Target, an acetyltransferase from Pseudomonadota: MTEPTQPNTRQAQGGEFAVKSFQELTTGELMAIYRLRQQVFIIEQNCPYPDIDESDLSARHVFNSDHSKIVAYARIVTDEFGDFHIGRVVVAATQRHQGLGQSLMKTAIGLCQDRDSQRPIIISAQSYLSSFYQALGFEATGDYYLEDNIPHMRMILAPE

Starting binder, a nanobody: EVQLQASGGGLVQAGGSLRLSCAASGSTRRFQFWAWYRQSPGKERELVAKSYGRSSYIADSVKGRFTISNDAAKNTVDLQMNSLKPEDTAVYYCNAVSYSQSPRIVRGRNVWGQGTQVTVSS

Structure prediction before any mutation:
Amino acid sequence: MTEPTQPNTRQAQGGEFAVKSFQELTTGELMAIYRLRQQVFIIEQNCPYPDIDESDLSARHVFNSDHSKIVAYARIVTDEFGDFHIGRVVVAATQRHQGLGQSLMKTAIGLCQDRDSQRPIIISAQSYLSSFYQALGFEATGDYYLEDNIPHMRMILAPE
Amino acid sequence: EVQLQASGGGLVQAGGSLRLSCAASGSTRRFQFWAWYRQSPGKERELVAKSYGRSSYIADSVKGRFTISNDAAKNTVDLQMNSLKPEDTAVYYCNAVSYSQSPRIVRGRNVWGQGTQVTVSS
Repeated sequence: MTEPTQPNTRQAQGGEFAVKSFQELTTGELMAIYRLRQQVFIIEQNCPYPDIDESDLSARHVFNSDHSKIVAYARIVTDEFGDFHIGRVVVAATQRHQGLGQSLMKTAIGLCQDRDSQRPIIISAQSYLSSFYQALGFEATGDYYLEDNIPHMRMILAPE
Repeated sequence: EVQLQASGGGLVQAGGSLRLSCAASGSTRRFQFWAWYRQSPGKERELVAKSYGRSSYIADSVKGRFTISNDAAKNTVDLQMNSLKPEDTAVYYCNAVSYSQSPRIVRGRNVWGQGTQVTVSS
């Protein structure tokens, strides 16, 4: 999670975000998702890193429903123990300050809880975004680490 | 190779208590997340409790009766089981997991213990 600090609560609109498995994505959607991830995680952050990985094959992909341009995206990976990991959270720079990041995360959290409300949701967050995730109910696990000298922390949203 | 050794099982009467312990041996590797699962004959292995450090998950079927605690420095995890019921009878397995310290990789490594029998008589 690298970009959005959007503390705004958007009014719910049915179908604001699409949710698809890898197999359900069209080639156009996949291209748009990878273009957005590449633009932000590699190009803007100047971090040459293999962003596309095998987890994409089994993930649920969450993105804005307007397919003309995908500007918000997250993926949900369920690990072998049934715990959820939300990652690759991104909002395009042109869409900041509109609450889209918060809406995206609330949608992803809801999808996890609807699948299994007894399982925690795990994220790896840049430490400067901890307040954003704490407002969504995440708490630090005590696992801190660096990526390109940027502090990160593992956070969880515990089941109720 | 890392191995987990679970202990503390046995026969106990309904309403009693047991404390299971699990320790990693043969490695200095520190595991970040620890879990206890249980399995009755002919049934799926089910998650009983998992420790995420300062937070934990407890399955609804045992909430209020079981607690999990771990000591990351000693590579151990315990399961305190109180108010035991016959339906808690099972082989209990400990599990230890670490995830990559990378914001971009969901890659875990885990190891399983052999299991310890818990039998709760009525």

The site is a stretch of target strands carrying H85, I122, R154 and I156, bordered by loops that present Y49, F81 and P120. It is rich in acidic residues, including D79, D83, D143 and E147. Both chains are numbered sequentially, without an antibody numbering scheme.

Every structure here is predicted, and every verdict on binding is computed from those structures rather than measured. Each trial mutates the incumbent, the best design so far, and is compared with it.

Trial 1. The binder's V106, in CDR3, rests against the target's V77 and H85. Does V106N push the predicted affinity up or down?

Prediction: Down. The variant has no reliable bound arrangement, so its contacts cannot be read. Asparagine probably sheds water here without finding hydrogen bonds to compensate, a cost valine avoids. V106 stays.

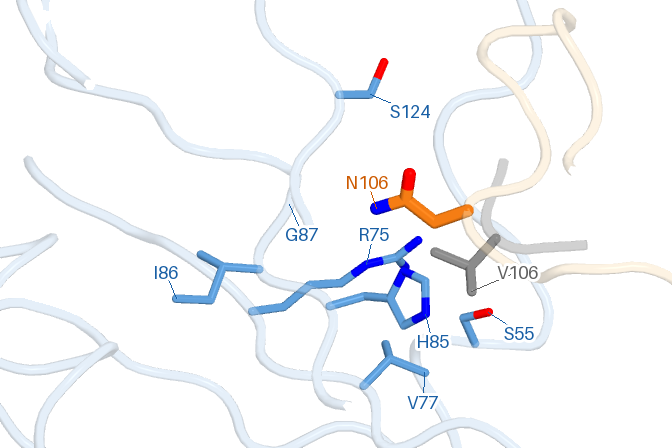
V106N near the target's V77 and H85, with the old side chain gray, the new one orange and target residues blue. Each close-up shows one of several predicted models, with close polar atoms joined by dashes; the description keeps to bonds found in a majority of the models.

Trial 2. In CDR3, R104 lies against the target's Y49 and makes a backbone hydrogen bond with R88. Does the R104L variant hold the target more tightly in the model?

Prediction: Seemingly not; its grip loosens greatly. The model cannot place this variant with confidence. Leucine lacks arginine's reach and positive charge, both of which plausibly suit an aromatic neighbor on an acidic surface. R104 stays.

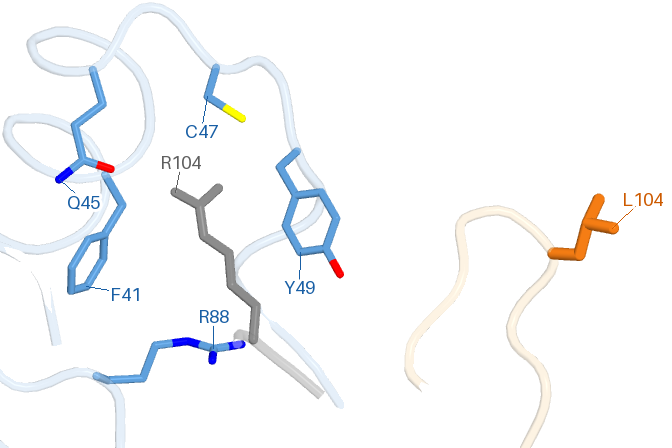
R104L, overlaid on the earlier design's pose, near the target's Y49 and R88.

Trial 3. P103, also in CDR3, sits against the target's E147 and H152. Is predicted binding preserved, improved or reduced following P103K?

Prediction: Preserved. K103 keeps the H152 contact and forms a backbone hydrogen bond to E147, while the binder's S102 also bonds to E147. Lysine forms no salt bridge, and its flexibility may offset the new bonds. The incumbent stands.

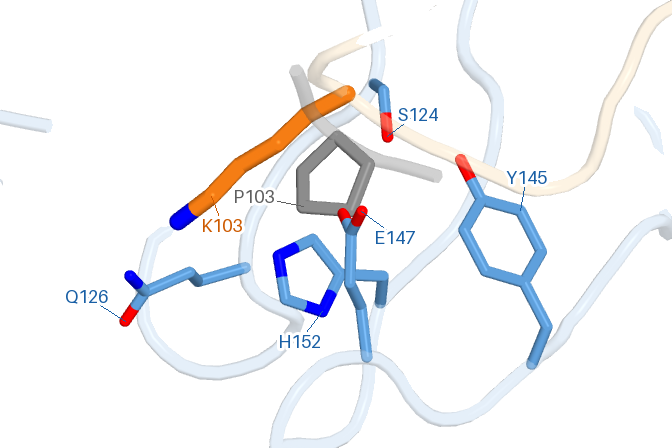
P103K beside the target's E147 and H152.

Trial 4. Y57, in CDR2, only grazes the target's Q118 and P159. Would you expect Y57K to help the binder engage the target?

Prediction: Yes, it should help. K57 merely brushes Q118, while the binder's Q32 gains contact with the target's R154. These small shifts hardly explain the gain, though extra positive charge may suit the acidic site. Y57K joins the incumbent.

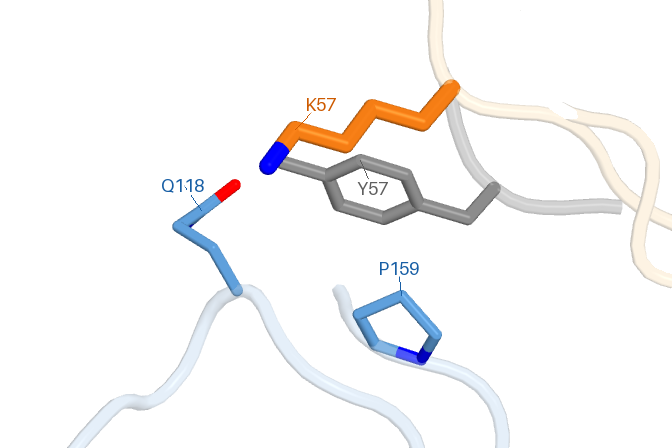
Y57K near the target's Q118 and P159.

Trial 5. F33, in CDR1, leans on the target's I122 and I156. Does F33S leave the predicted affinity intact?

Prediction: No, affinity drops. S33 makes no consistent target contact, and the binder's Y99 loses its packing against F81. Serine is probably too small to cover the hydrophobic isoleucines as the ring does. The mutation is discarded.

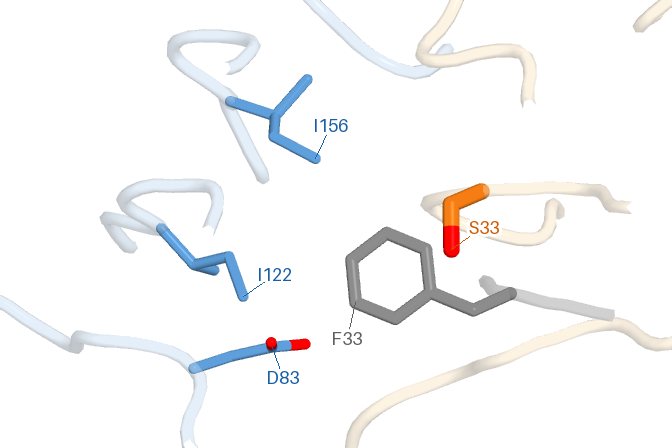
F33S near the target's D83, I122 and I156.

Trial 6. In CDR3, Y99 hydrogen-bonds to the target's D79 and contacts F81, H85, I122 and R154, while N110 also touches F81. Should Y99F/N110D bind worse than the incumbent?

Prediction: Yes, worse. F99 retains H85, I122 and R154 but loses D79 and F81, and D110 still touches F81. Elsewhere, the binder's R54 meets E139 and its Q32 leaves R154. The missing hydroxyl could be responsible, as could a new negative charge near acidic residues; the trial cannot separate them. Neither mutation is kept.

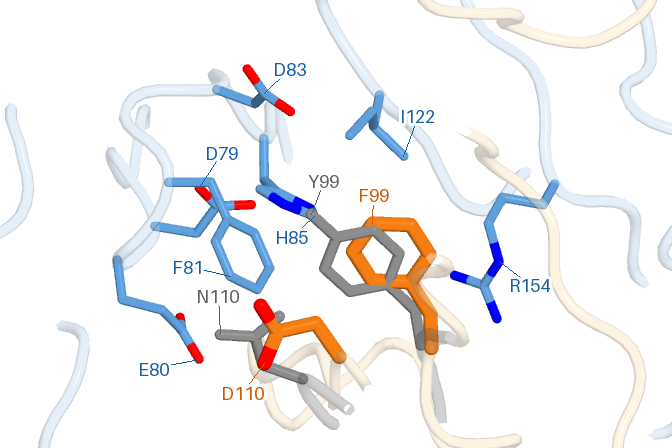
Y99F/N110D among the target's D79, F81, H85, I122 and R154.

Trial 7. The binder's P103 still rests on the target's E147 and H152. Which way does P103S move the predicted affinity?

Prediction: Up, by a large margin. S103 gives up H152 but hydrogen-bonds to E147 through both backbone and side chain, and S102 bonds to E147 too. Lysine also provides the backbone and S102 bonds, with no net gain, so the likely difference is serine's small, well-placed hydroxyl. P103S is carried forward.

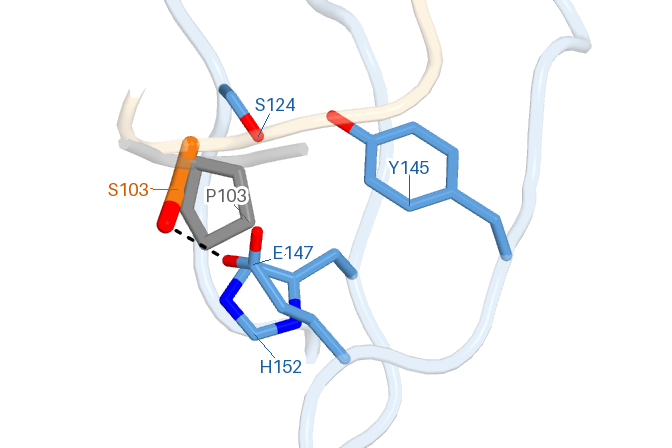
P103S beside the target's E147 and H152.

Trial 8. R30, in CDR1, lies along the target's G142 and D143. Is the R30P variant expected to hold on more tightly?

Prediction: Seemingly not; its grip stays similar. P30 just skims G142, and the binder's Y99 gains a hydrogen bond to D83. The arginine, which has no salt bridge to D143, appears dispensable. The incumbent is unchanged.

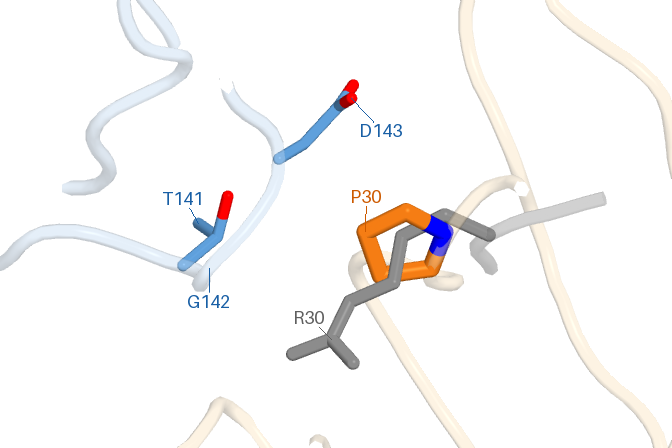
R30P near the target's G142 and D143.

Trial 9. Near R30 and its contacts with the target's G142 and D143, the binder's Q32 touches T141, D143 and R154 and hydrogen-bonds to D143. Does R30P/Q32S preserve, improve or reduce predicted binding?

Prediction: It improves binding. P30 settles against G142 and D143, S32 only lightly meets T141, R154 and I156, and the binder's R29 forms a salt bridge with D143. The smaller serine may let the loop shift and bring R29 to the acid. Since R30P alone is neutral, Q32S seems to matter, though it may need the proline. Both are kept.

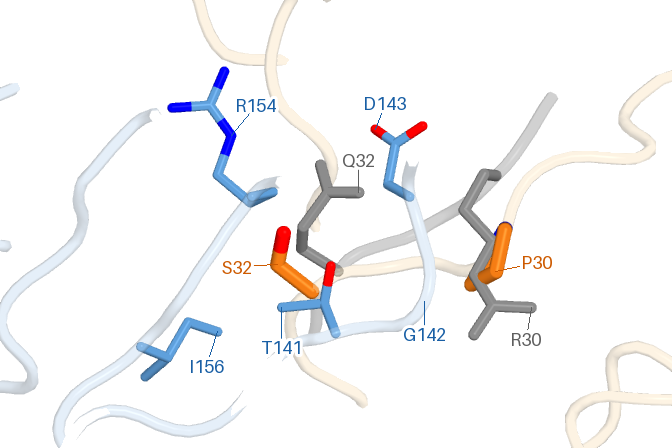
R30P/Q32S near the target's T141, G142, D143 and R154.

Trial 10. The binder's F33 now contacts the target's P120, I122 and I156. Would you expect F33Y to aid engagement?

Prediction: Yes, it should. Y33 keeps P120 and I156 and trades I122 for packing and a hydrogen bond with D83. The binder's Y99 gains packing against D79, while its K57 loses a hydrogen bond to Q118. Tyrosine probably succeeds by retaining the ring that serine lacks while carrying a hydroxyl out to the acid. F33Y enters the incumbent.

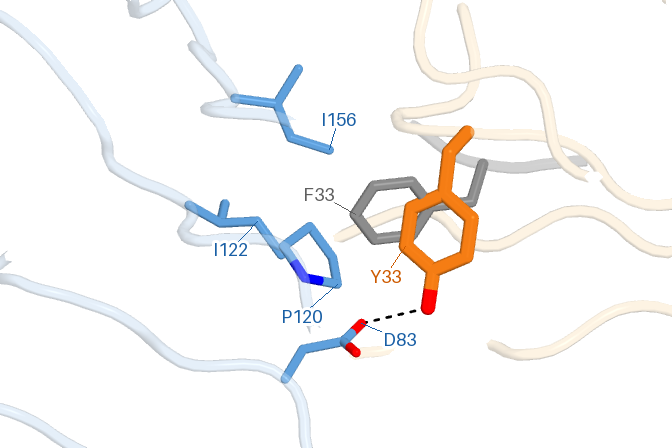
F33Y among the target's D83, P120, I122 and I156.

Trial 11. V97, in CDR3, sits against the target's F81. Is the computed affinity intact after V97F?

Prediction: No, it falls. F97 still meets F81, but the binder's Y99 loses its packing against D79 and F81. The larger ring seems to crowd a useful neighbor. V97 stays.

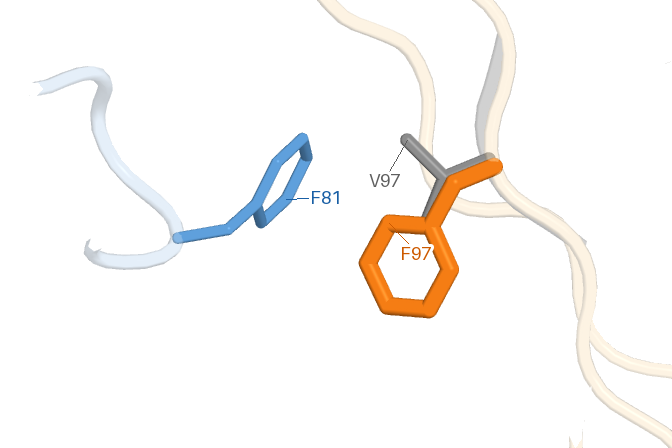
V97F beside the target's F81.

Trial 12. In CDR3, S100 makes a backbone hydrogen bond with the target's R154, and Q101 bonds to D143 while resting on Y145. Should S100P/Q101N bind less well than the incumbent?

Prediction: Yes, less well. P100 keeps the R154 bond, and N101 keeps Y145 but loses D143. The binder's G108 gains a backbone bond to E80, while Y99 loses F81 and R104 loses its backbone bond with R88. Asparagine may be too short, or proline may distort the loop; neither is tested alone. Both are dropped.

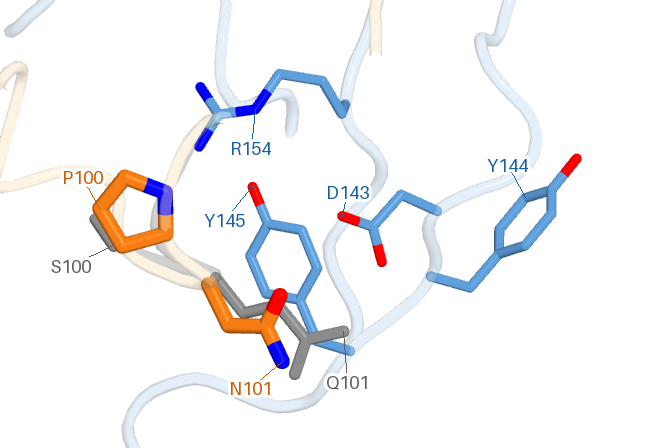
S100P/Q101N near the target's D143, Y145 and R154.

Trial 13. R54, in CDR2, makes only glancing contact with the target's E139. Does R54Q raise or lower the predicted affinity?

Prediction: Neither, it seems. Q54 gains a backbone hydrogen bond to E139, but the binder loses R29's salt bridge with D143 and S102's backbone bond to R154. These changes may cancel out. R54 remains.

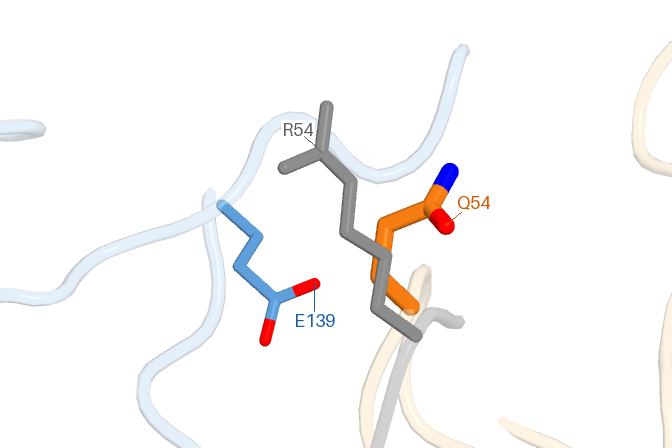
R54Q beside the target's E139.

Trial 14. G108, in CDR3, lightly brushes the target's E80 and F81. Does G108A tighten the modelled grip?

Prediction: Seemingly not; it loosens. A108 presses against F81, while the binder's Y99 gains R154 but loses packing against D79 and F81. As with V97F, added bulk near F81 appears to displace Y99, although the loop may also need glycine's backbone freedom. G108 stays.

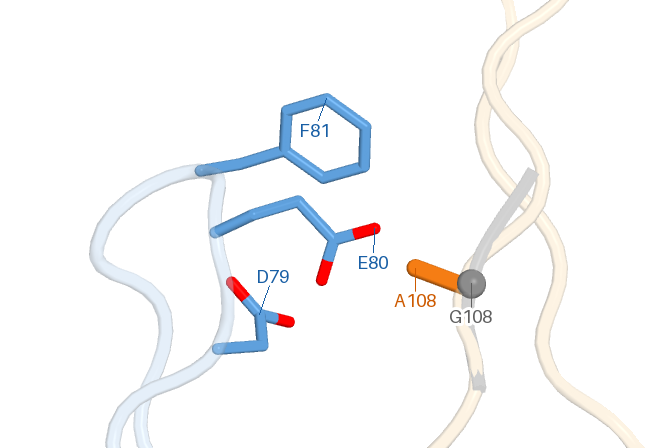
G108A near the target's D79, E80 and F81.

Trial 15. G53, in CDR2, has no lasting contact with the target. Is predicted binding preserved, improved or reduced following G53A?

Prediction: Preserved. A53 grazes the target's E139, A140 and I156, and the binder's R54 forms a salt bridge with E139. There seems to be room for a methyl group, and the bridge may be too exposed to add much. The incumbent stands.

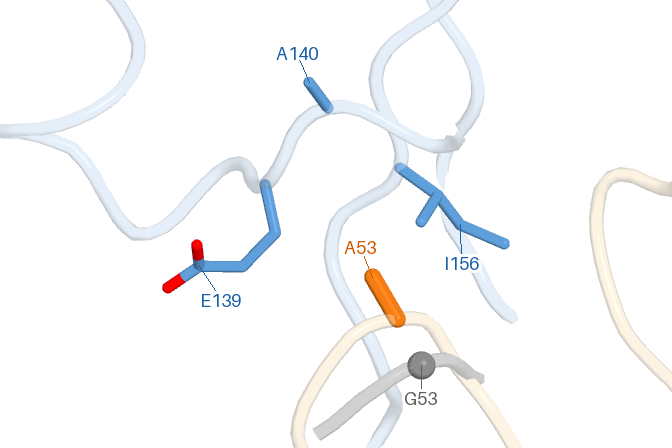
G53A near the target's E139, A140 and I156.

The best design overall carries R30P/Q32S/F33Y/Y57K/P103S. It is predicted to bind far better than the starting nanobody, with a confidently modelled interface.

Its sequence: EVQLQASGGGLVQAGGSLRLSCAASGSTRPFSYWAWYRQSPGKERELVAKSYGRSSKIADSVKGRFTISNDAAKNTVDLQMNSLKPEDTAVYYCNAVSYSQSSRIVRGRNVWGQGTQVTVSS

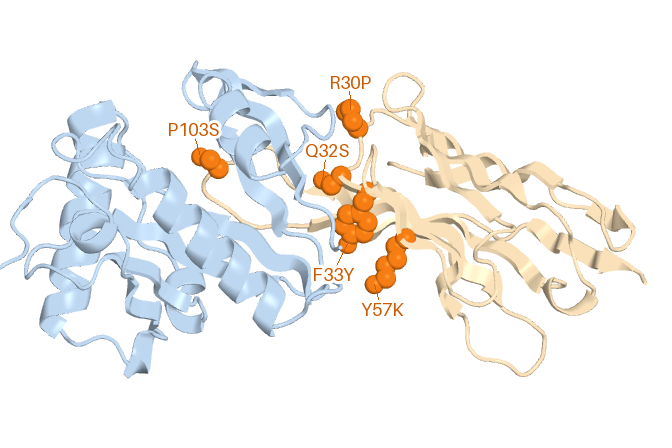
The final complex, with the target pale blue, the binder pale orange and the side chains that differ from the start as orange spheres.

Against this target, the predictions favor hydrogen-bond donors placed precisely at its acids, supported by close-fitting hydrophobic contacts. CDR3 carries much of the interface. Serine at binder position 103 bonds to the target's E147 alongside S102. Arginine at 104 lies on Y49 and, in the final design, forms salt bridges with E147 and D148. Position 106 suits a compact nonpolar valine against H85. Y99 links D79 and D83 to F81, H85 and I122, and Q101 reaches D143, although both are tested only in paired mutations.

In CDR1, the predictions favor tyrosine at 33, with its ring on the target's P120 and I156 and its hydroxyl at D83. They also favor proline at 30 together with serine at 32, with R29 meeting D143. In CDR2, lysine is preferred to tyrosine at 57 for unclear reasons, while 53 and 54 tolerate the changes tried.

The predictions disfavor leucine at 104, a polar amide at 106, removal of the ring at 33, and extra bulk at 97 or 108, where contact with the target's F81 seems to come at the expense of the binder's Y99.